Substitutions in a nanobody against a recombinase catalytic domain from Nocardia cyriacigeorgica

The target was the catalytic domain of a resolvase/invertase-type recombinase from Nocardia cyriacigeorgica, a member of a family of enzymes that cut and rejoin DNA. The binder was a nanobody, a single antibody domain that recognises its target mainly through three loops, CDR1 to CDR3. Residues are numbered sequentially along each chain, not by an antibody scheme.

Target sequence: MIPSHFENSILHTHPNPPSAARLPRPHAIGYLRADRTTNPGFTHARLRLLAIAHGYHLTHILTVPGQDPTTDLLRLLRTLTPDTEAILTPDPTHLTDRQTHVLRTFCALHTGGDLHPRVHIAR

Starting nanobody: EVQLVESGGGLVQAGDSLRLSCTASGRTSSIPAMAWFRQAPGKEREFVSVIILVHGVTDYADSVRGRFSISADSAKNTVYLQMNSLKPEDTAVYYCAVSNTRGYNALVRSGGYDHWGQGTQVTVSS

Predicted structure:
Amino acid sequence: MIPSHFENSILHTHPNPPSAARLPRPHAIGYLRADRTTNPGFTHARLRLLAIAHGYHLTHILTVPGQDPTTDLLRLLRTLTPDTEAILTPDPTHLTDRQTHVLRTFCALHTGGDLHPRVHIAR
Amino acid sequence: EVQLVESGGGLVQAGDSLRLSCTASGRTSSIPAMAWFRQAPGKEREFVSVIILVHGVTDYADSVRGRFSISADSAKNTVYLQMNSLKPEDTAVYYCAVSNTRGYNALVRSGGYDHWGQGTQVTVSS
């Protein structure tokens, strides 16, 4: 990962990343409920800034209706690959407690500025 | 090594119900997702249903949603597939599988599983 203060002339003149000098950014998915989103354009911009701040490659943003938490959870789960390391939401109200519990077994959650690390449930 | 044994298959008429069982034994190193797949003659193996045992979250192929129900008895390391309103197109060998991956989208595909049972035949006549 290239730190943000390394945006000097070297980075601007050599866009070709040597594989050994550069680690791929971990992937994240943005997630928001339509029924909790009054300004979608602003909210998408906030999620992209959140991804940049935490060093993620934001692969896409999933917007769900928000009226059927089980259906919404299944839609989001079906997008999770082994490369997905985090889900980003604008704030905690976009996920229910049950959704949070399930999703944390697969990846971390960033709900606004709060980090909820992945939980490993094994015996 | 994990071993999976399916049971409960048989010959039934359209509209009937059947209940399949799958019992896991041997080494289980984590709380698994367990799934049912099926394969009709000449077709690829297809996803039927999955349960994530720690949460009880379930998912289904669209072709069986509302007719089939997956459940588990974690004390017995057993999952069940209740199949209602059976149709001739449900005729297949049904396989139980245990997950080897952390990516959920792999859990609805056969490639997300490396431990499989021998299968149990379900035949639905018209």

The structures were computed models, and every verdict on binding came from a score calculated on a predicted interface, not from an experiment.

In the starting model, the nanobody sat on a surface made of helical target residues, among them Leu74, Leu77, Arg78, Arg98, Val102, Thr105 and Phe106, and of neighbouring loops containing Leu80, Thr81, Pro82, Arg118 and Ile121. From CDR2, Ile52 packed on Phe106, Val54 on Ile121 and Val57 on Val102. His55 packed on Val102 and hydrogen-bonded to Thr105, while its backbone bonded to Arg98. Asp59 formed a salt bridge with Arg78 and packed on Leu74. In CDR3, Tyr104 lay against Leu77, Arg78 and Phe106, and both it and Asn105 shared backbone hydrogen bonds with Leu80. Two binder arginines, Arg65 and Arg102, lay near target arginines, Arg78 and Arg118 respectively, which is unfavourable for like charges.

The first mutant carried alanine in place of Gly103, in CDR3. The substitution was predicted to weaken affinity for the target, and the starting design remained the parent. Gly103 had made only slight contact with Leu80, Thr81 and Pro82. Ala103 packed on Pro82, but the neighbouring Tyr104 lost its backbone hydrogen bond with Leu80. The added methyl group may have shifted the loop enough to cost that bond.

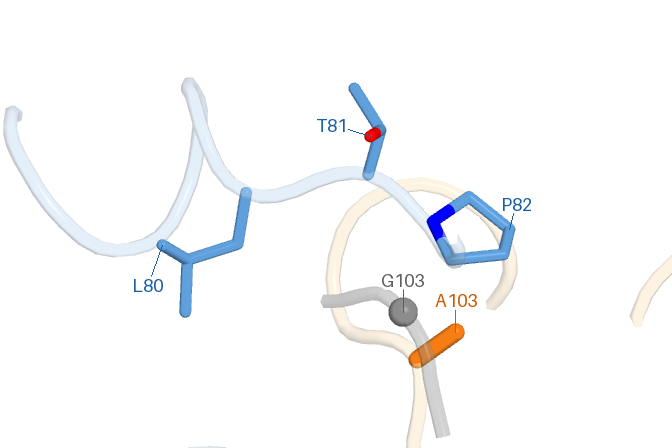
Alanine in place of Gly103 (old side chain gray, new one orange), with target residues Leu80, Thr81 and Pro82 in blue. Dashes in these pictures mark polar contacts in a single prediction; the description keeps to bonds found in a majority of the models.

The next mutant combined phenylalanine in place of Tyr104, alanine in place of Asn105 and leucine in place of Ala106. Its predicted grip on the target was far tighter than before, and it became the parent. Phe104 kept all of the tyrosine's contacts, including the backbone bond to Leu80. Ala105 kept its own backbone bond to Leu80 but gave up the packing of Asn105 on Arg78, Leu80 and Thr81. Leu106 packed on Pro82, where Ala106 had made no steady contact, and the binder's Arg102 now packed on Phe106. The added nonpolar contact at Pro82 probably helped, although the three substitutions were not separated.

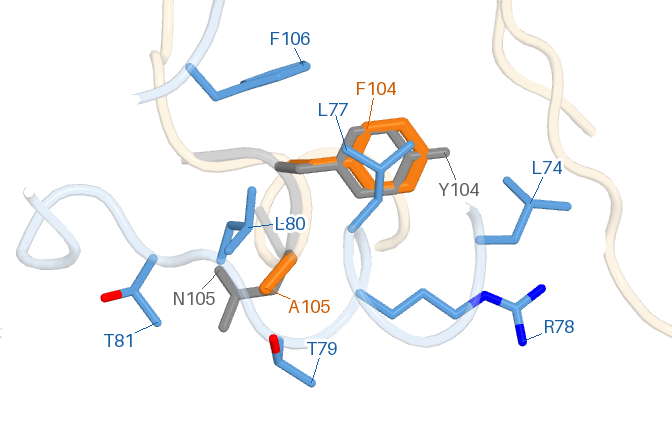
Phenylalanine in place of Tyr104 and alanine in place of Asn105, near target residues Leu74, Leu77, Arg78, Thr79, Leu80, Thr81 and Phe106.

Serine in place of Gly56, lysine in place of Gly103 and isoleucine in place of Phe104 were then introduced together. The model expected greatly diminished binding, and the parent was retained. Gly56 had made no steady contact, Gly103 only a slight one, while Phe104 had packed on Leu77, Arg78 and Phe106. The mutant's placement was too uncertain for its new contacts to be read. Isoleucine lacks the aromatic ring that had filled this site, which may have contributed, but the set does not show which change was responsible.

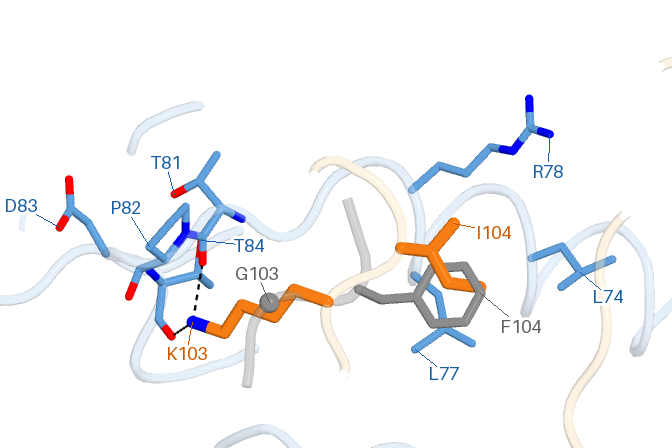
Isoleucine in place of Phe104 and lysine in place of Gly103, with target residues Leu74, Leu77, Arg78, Thr81, Pro82, Asp83 and Thr84.

The following mutant carried isoleucine in place of Val57, serine in place of Arg102 and methionine in place of Leu106. It was predicted to bind much more weakly, and the parent stayed as it was. Ile57 still packed on Val102, and Met106 still packed on Pro82 while adding a backbone hydrogen bond with Leu80. The visible loss was at position 102. In the parent, the Arg102 side chain had hydrogen-bonded to the backbone of Pro82, Thr84 and Phe106, formed a salt bridge with Glu85 and packed on Phe106 and Arg118. Ser102 made no steady contact. The short, uncharged serine could not replace those interactions, which plausibly explains much of the result.

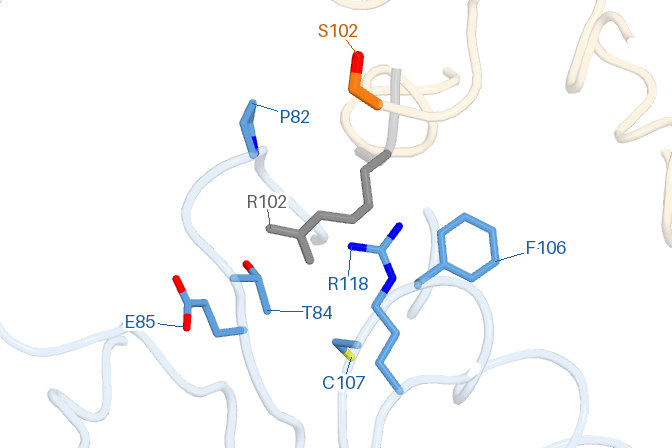
Serine in place of Arg102, with target residues Pro82, Thr84, Glu85, Phe106, Cys107 and Arg118.

Isoleucine in place of Gly103 was tested alone. Its computed hold on the target was far looser than before, and the mutant was not carried forward. Ile103 packed on Pro82 and Phe104 gained contact with Leu74, yet Arg102 lost its salt bridge with Glu85 and its hydrogen bonds to the backbone of Pro82 and Thr84. A bulky side chain in place of glycine may have forced the loop away from the arrangement that supported Arg102.

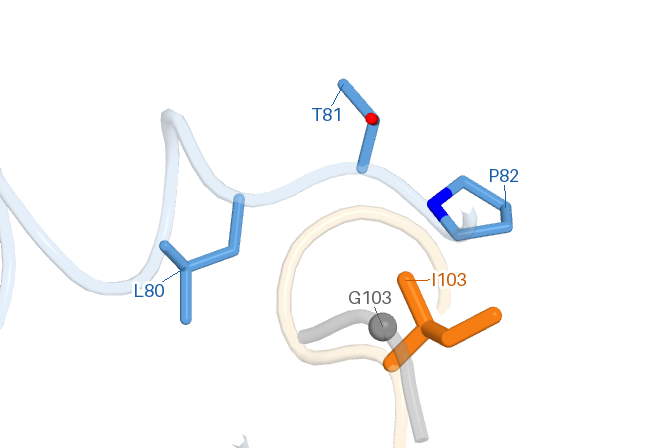
Isoleucine in place of Gly103, with target residues Leu80, Thr81 and Pro82.

Leucine in place of Val57 was next paired with alanine in place of Gly103. The model would expect diminished binding from this pair, and the parent was kept. Leu57 packed on Leu74 instead of Val102, and Ala103 packed on Thr81 and Pro82. Arg102, however, lost its packing on Phe106 and its hydrogen bond to the backbone of Pro82. Those losses may have outweighed the new contacts, but the pair leaves the share of each substitution open.

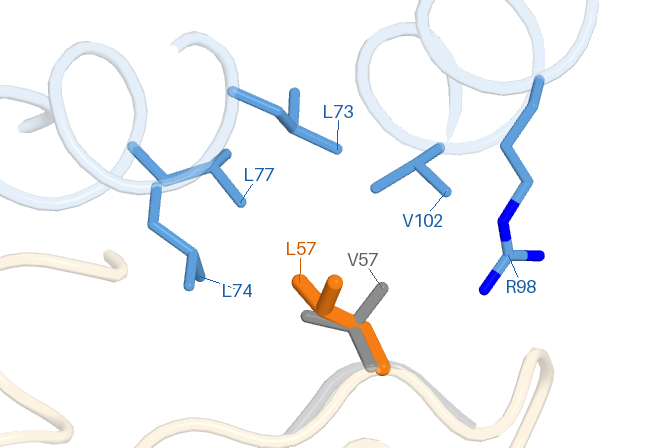
Leucine in place of Val57, with target residues Leu73, Leu74, Leu77, Arg98 and Val102.

Phenylalanine in place of Pro32, in CDR1, was then combined with alanine in place of Gly103. Together they were predicted to improve affinity for the target, and this mutant became the parent. Pro32 had made no steady contact, whereas Phe32 packed on Phe106, as did Ile52 once more. Ala103 packed on Thr81 and Pro82. Arg102 lost its salt bridge with Glu85 and its bonds to the backbone of Pro82 and Thr84. The extra nonpolar contact around Phe106 probably compensated for this.

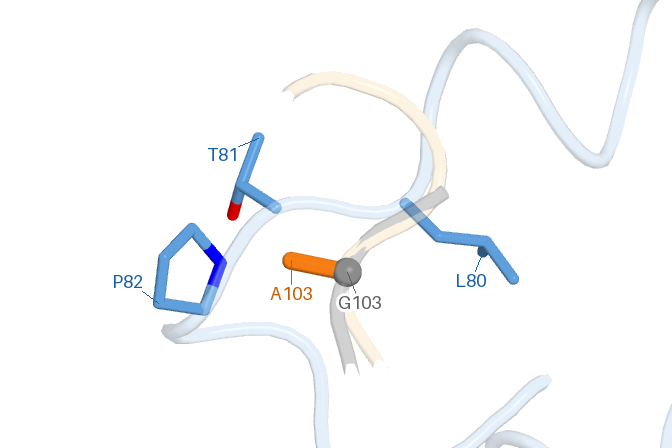
Alanine in place of Gly103, with target residues Leu80, Thr81 and Pro82.

Arginine in place of Ser29, valine in place of Phe32 and alanine in place of Asp59 made up the next mutant. Its predicted grip was far looser than before, and the parent was unchanged. Ser29 had only grazed Arg123, Phe32 had packed on Phe106, and Asp59 had held Arg78 through a salt bridge while packing on Leu74. No reliable placement was obtained for the mutant. Alanine has no charge with which to hold Arg78, a likely contributor, though one not isolated here.

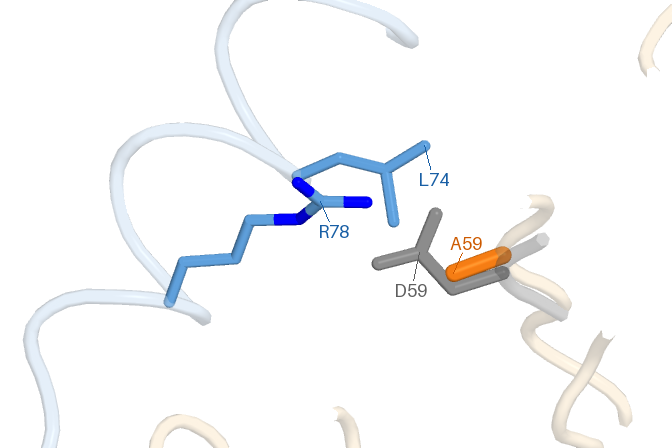
Alanine in place of Asp59, with target residues Leu74 and Arg78.

Asparagine in place of His55 and proline in place of Thr58 were examined together. Predicted binding was greatly diminished by them, and the parent was retained. His55 had packed on Val102, Thr105 and Phe106, hydrogen-bonded to Thr105 and bonded through its backbone to Arg98; Thr58 had made only slight contact with Leu74. The mutant's pose was again unreliable. Asparagine is smaller than histidine and may have filled the site less well, but the proline could equally have been to blame.

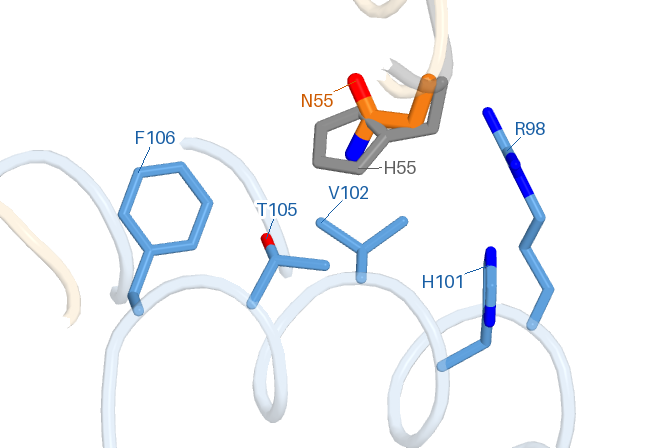
Asparagine in place of His55, laid onto the parent's pose, with target residues Arg98, His101, Val102, Thr105 and Phe106.

The next mutant had threonine in place of Ala103, asparagine in place of Ala105 and alanine in place of Gly112. It was predicted to have far weaker affinity for the target, and it was set aside. Thr103 kept the packing on Thr81 and Pro82, and position 112 made no steady contact before or after. Asn105 packed on Arg78 but lost the backbone bond to Leu80 and the packing on Thr81. Phe104 also lost its backbone bond to Leu80, though it gained contact with Leu74, while Ile52 lost Phe106 and Asp59 lost its packing on Leu74. The larger side chains in CDR3 may have disturbed the loop's backbone pairing.

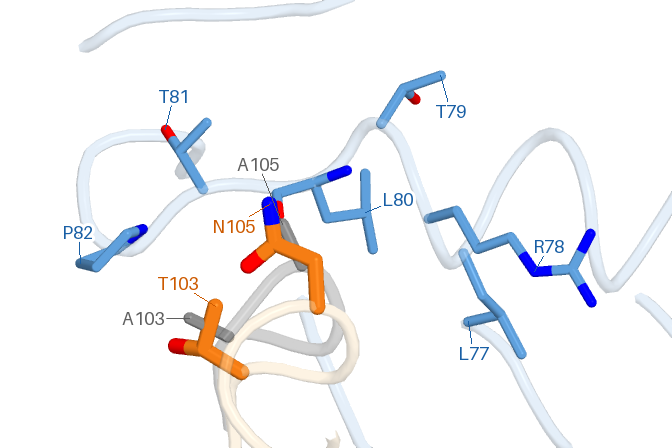
Asparagine in place of Ala105 and threonine in place of Ala103, with target residues Leu77, Arg78, Thr79, Leu80, Thr81 and Pro82.

Leucine in place of Ser29, in CDR1, was tested alone. The computed grip was about as tight as before, and the parent was kept. Ser29 had barely met Arg123, and Leu29 made no steady contact, so there was little interaction to lose.

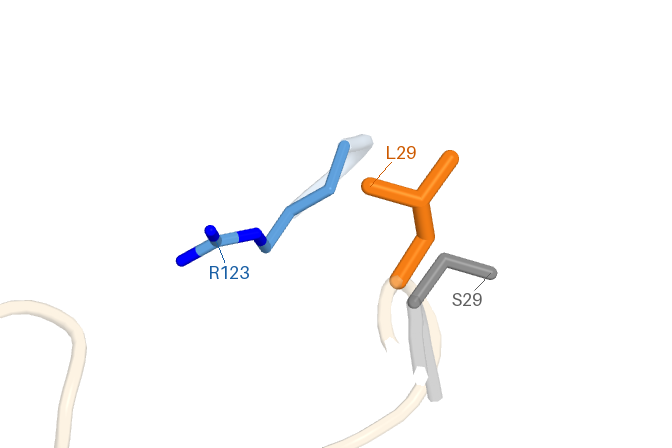
Leucine in place of Ser29, with target residue Arg123.

Serine in place of Ile52, asparagine in place of Asp59 and tryptophan in place of Arg102 followed. The model would expect much poorer binding, and the parent stood. Ile52 and Arg102 had both packed on Phe106, Arg102 lay near the like-charged Arg118, and Asp59 had formed its salt bridge with Arg78. The mutant could not be placed with confidence. Asparagine is neutral and could not keep that salt bridge, which may have been part of the cost.

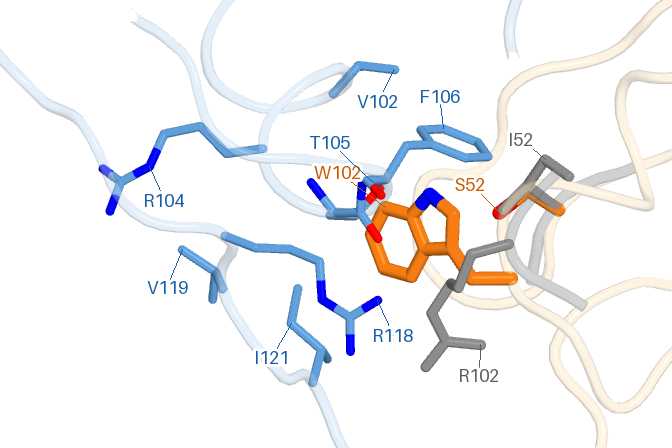
Tryptophan in place of Arg102 and serine in place of Ile52, laid onto the parent's pose, with target residues Val102, Arg104, Thr105, Phe106, Arg118, Val119 and Ile121.

Alanine in place of Ser29 was then joined to asparagine in place of Phe104. Predicted binding was greatly diminished by the pair, and the parent was retained. Phe104 had packed on Leu77, Arg78 and Phe106; the mutant gave no dependable pose. A small polar side chain suits such a largely nonpolar site poorly, which is the likelier explanation given how little Ser29 had touched.

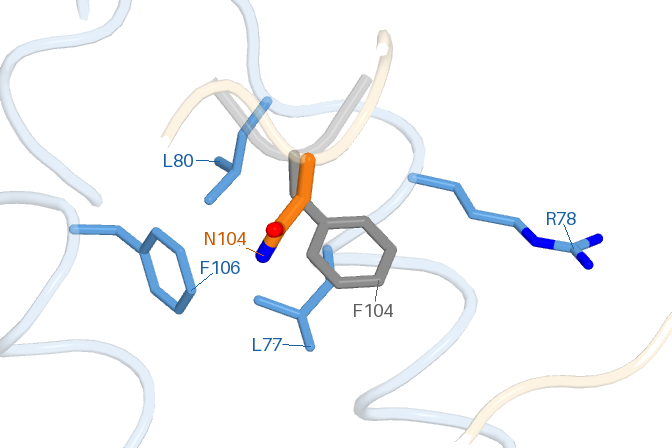
Asparagine in place of Phe104, with target residues Leu77, Arg78, Leu80 and Phe106.

Leucine in place of Phe104 tested the same position alone. It was predicted to weaken affinity for the target greatly, and it was not adopted. Leu104 still packed on Leu77 and Arg78 but lost Phe106, and the backbone bonds from positions 104 and 105 to Leu80 disappeared. Leucine is nonpolar but not aromatic, so nonpolar character alone appeared insufficient here.

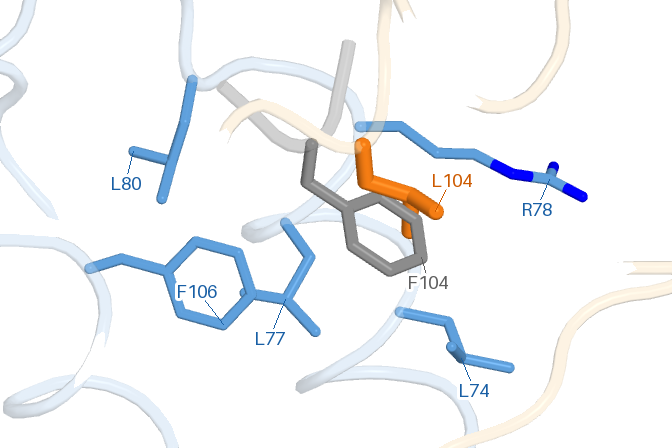
Leucine in place of Phe104, with target residues Leu74, Leu77, Arg78, Leu80 and Phe106.

Leucine in place of Val57 was finally examined alone, in the parent that carried Phe32 and Ala103. Its predicted hold on the target was tighter than before, and it became the parent. Val57 had packed on Val102; Leu57 packed on Leu74 and Phe106 instead. The longer side chain probably gained more nonpolar contact by reaching both.

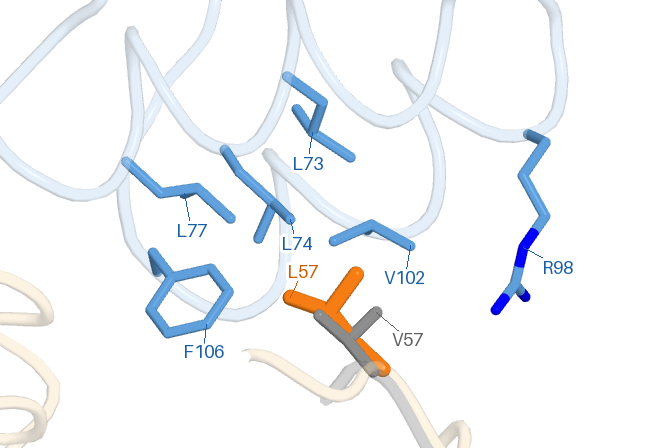
Leucine in place of Val57, with target residues Leu73, Leu74, Leu77, Arg98, Val102 and Phe106.

This last mutant was the best of the series, and its predicted binding was far stronger than that of the starting design. It differed from the start by Phe32, Leu57, Ala103, Phe104, Ala105 and Leu106.

Final nanobody: EVQLVESGGGLVQAGDSLRLSCTASGRTSSIFAMAWFRQAPGKEREFVSVIILVHGLTDYADSVRGRFSISADSAKNTVYLQMNSLKPEDTAVYYCAVSNTRAFALLVRSGGYDHWGQGTQVTVSS

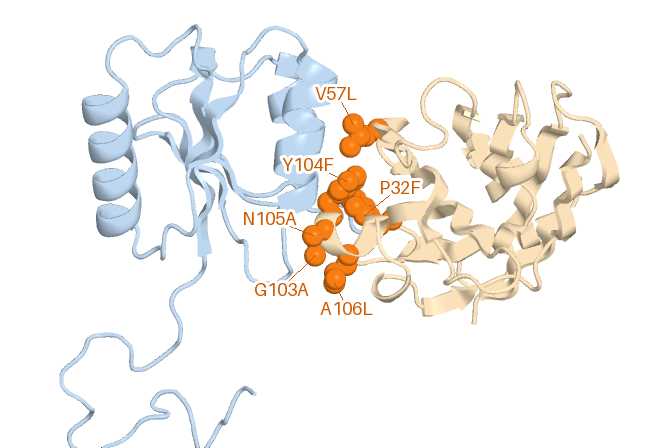
The whole final complex, with the target pale blue, the binder pale orange and the side chains that differ from the start shown as orange spheres.

Taken together, the predictions favored a binder that covers the target's Phe106 and the neighbouring leucines with nonpolar side chains. Position 104 carried the clearest requirement, an aromatic residue: phenylalanine kept the tyrosine's contacts, leucine alone was much worse, and isoleucine and asparagine failed in combinations. Phenylalanine at 32 and leucine at 57 added contact with Phe106, although leucine at 57 had fared poorly alongside Ala103 before Phe32 was present. Leucine at 106 suited Pro82, but its benefit was never isolated.

CDR3 was best kept small at 103 and 105. Isoleucine at 103 was clearly harmful, while alanine there depended on its setting, losing alone in the starting design and succeeding beside Phe32. Asparagine at 105 was replaced in one favorable set and restored in one unfavorable set. An acidic residue at 59, facing Arg78, and histidine at 55, near Thr105, also appear worth keeping, though both were changed only in combinations. The same doubt applies to Arg102, whose replacements lost even though it lies near the like-charged Arg118. Position 29 tolerated leucine and seems to matter little. The predictions therefore advise against polar or non-aromatic side chains at 104, bulk at 103, and loss of the negative charge at 59.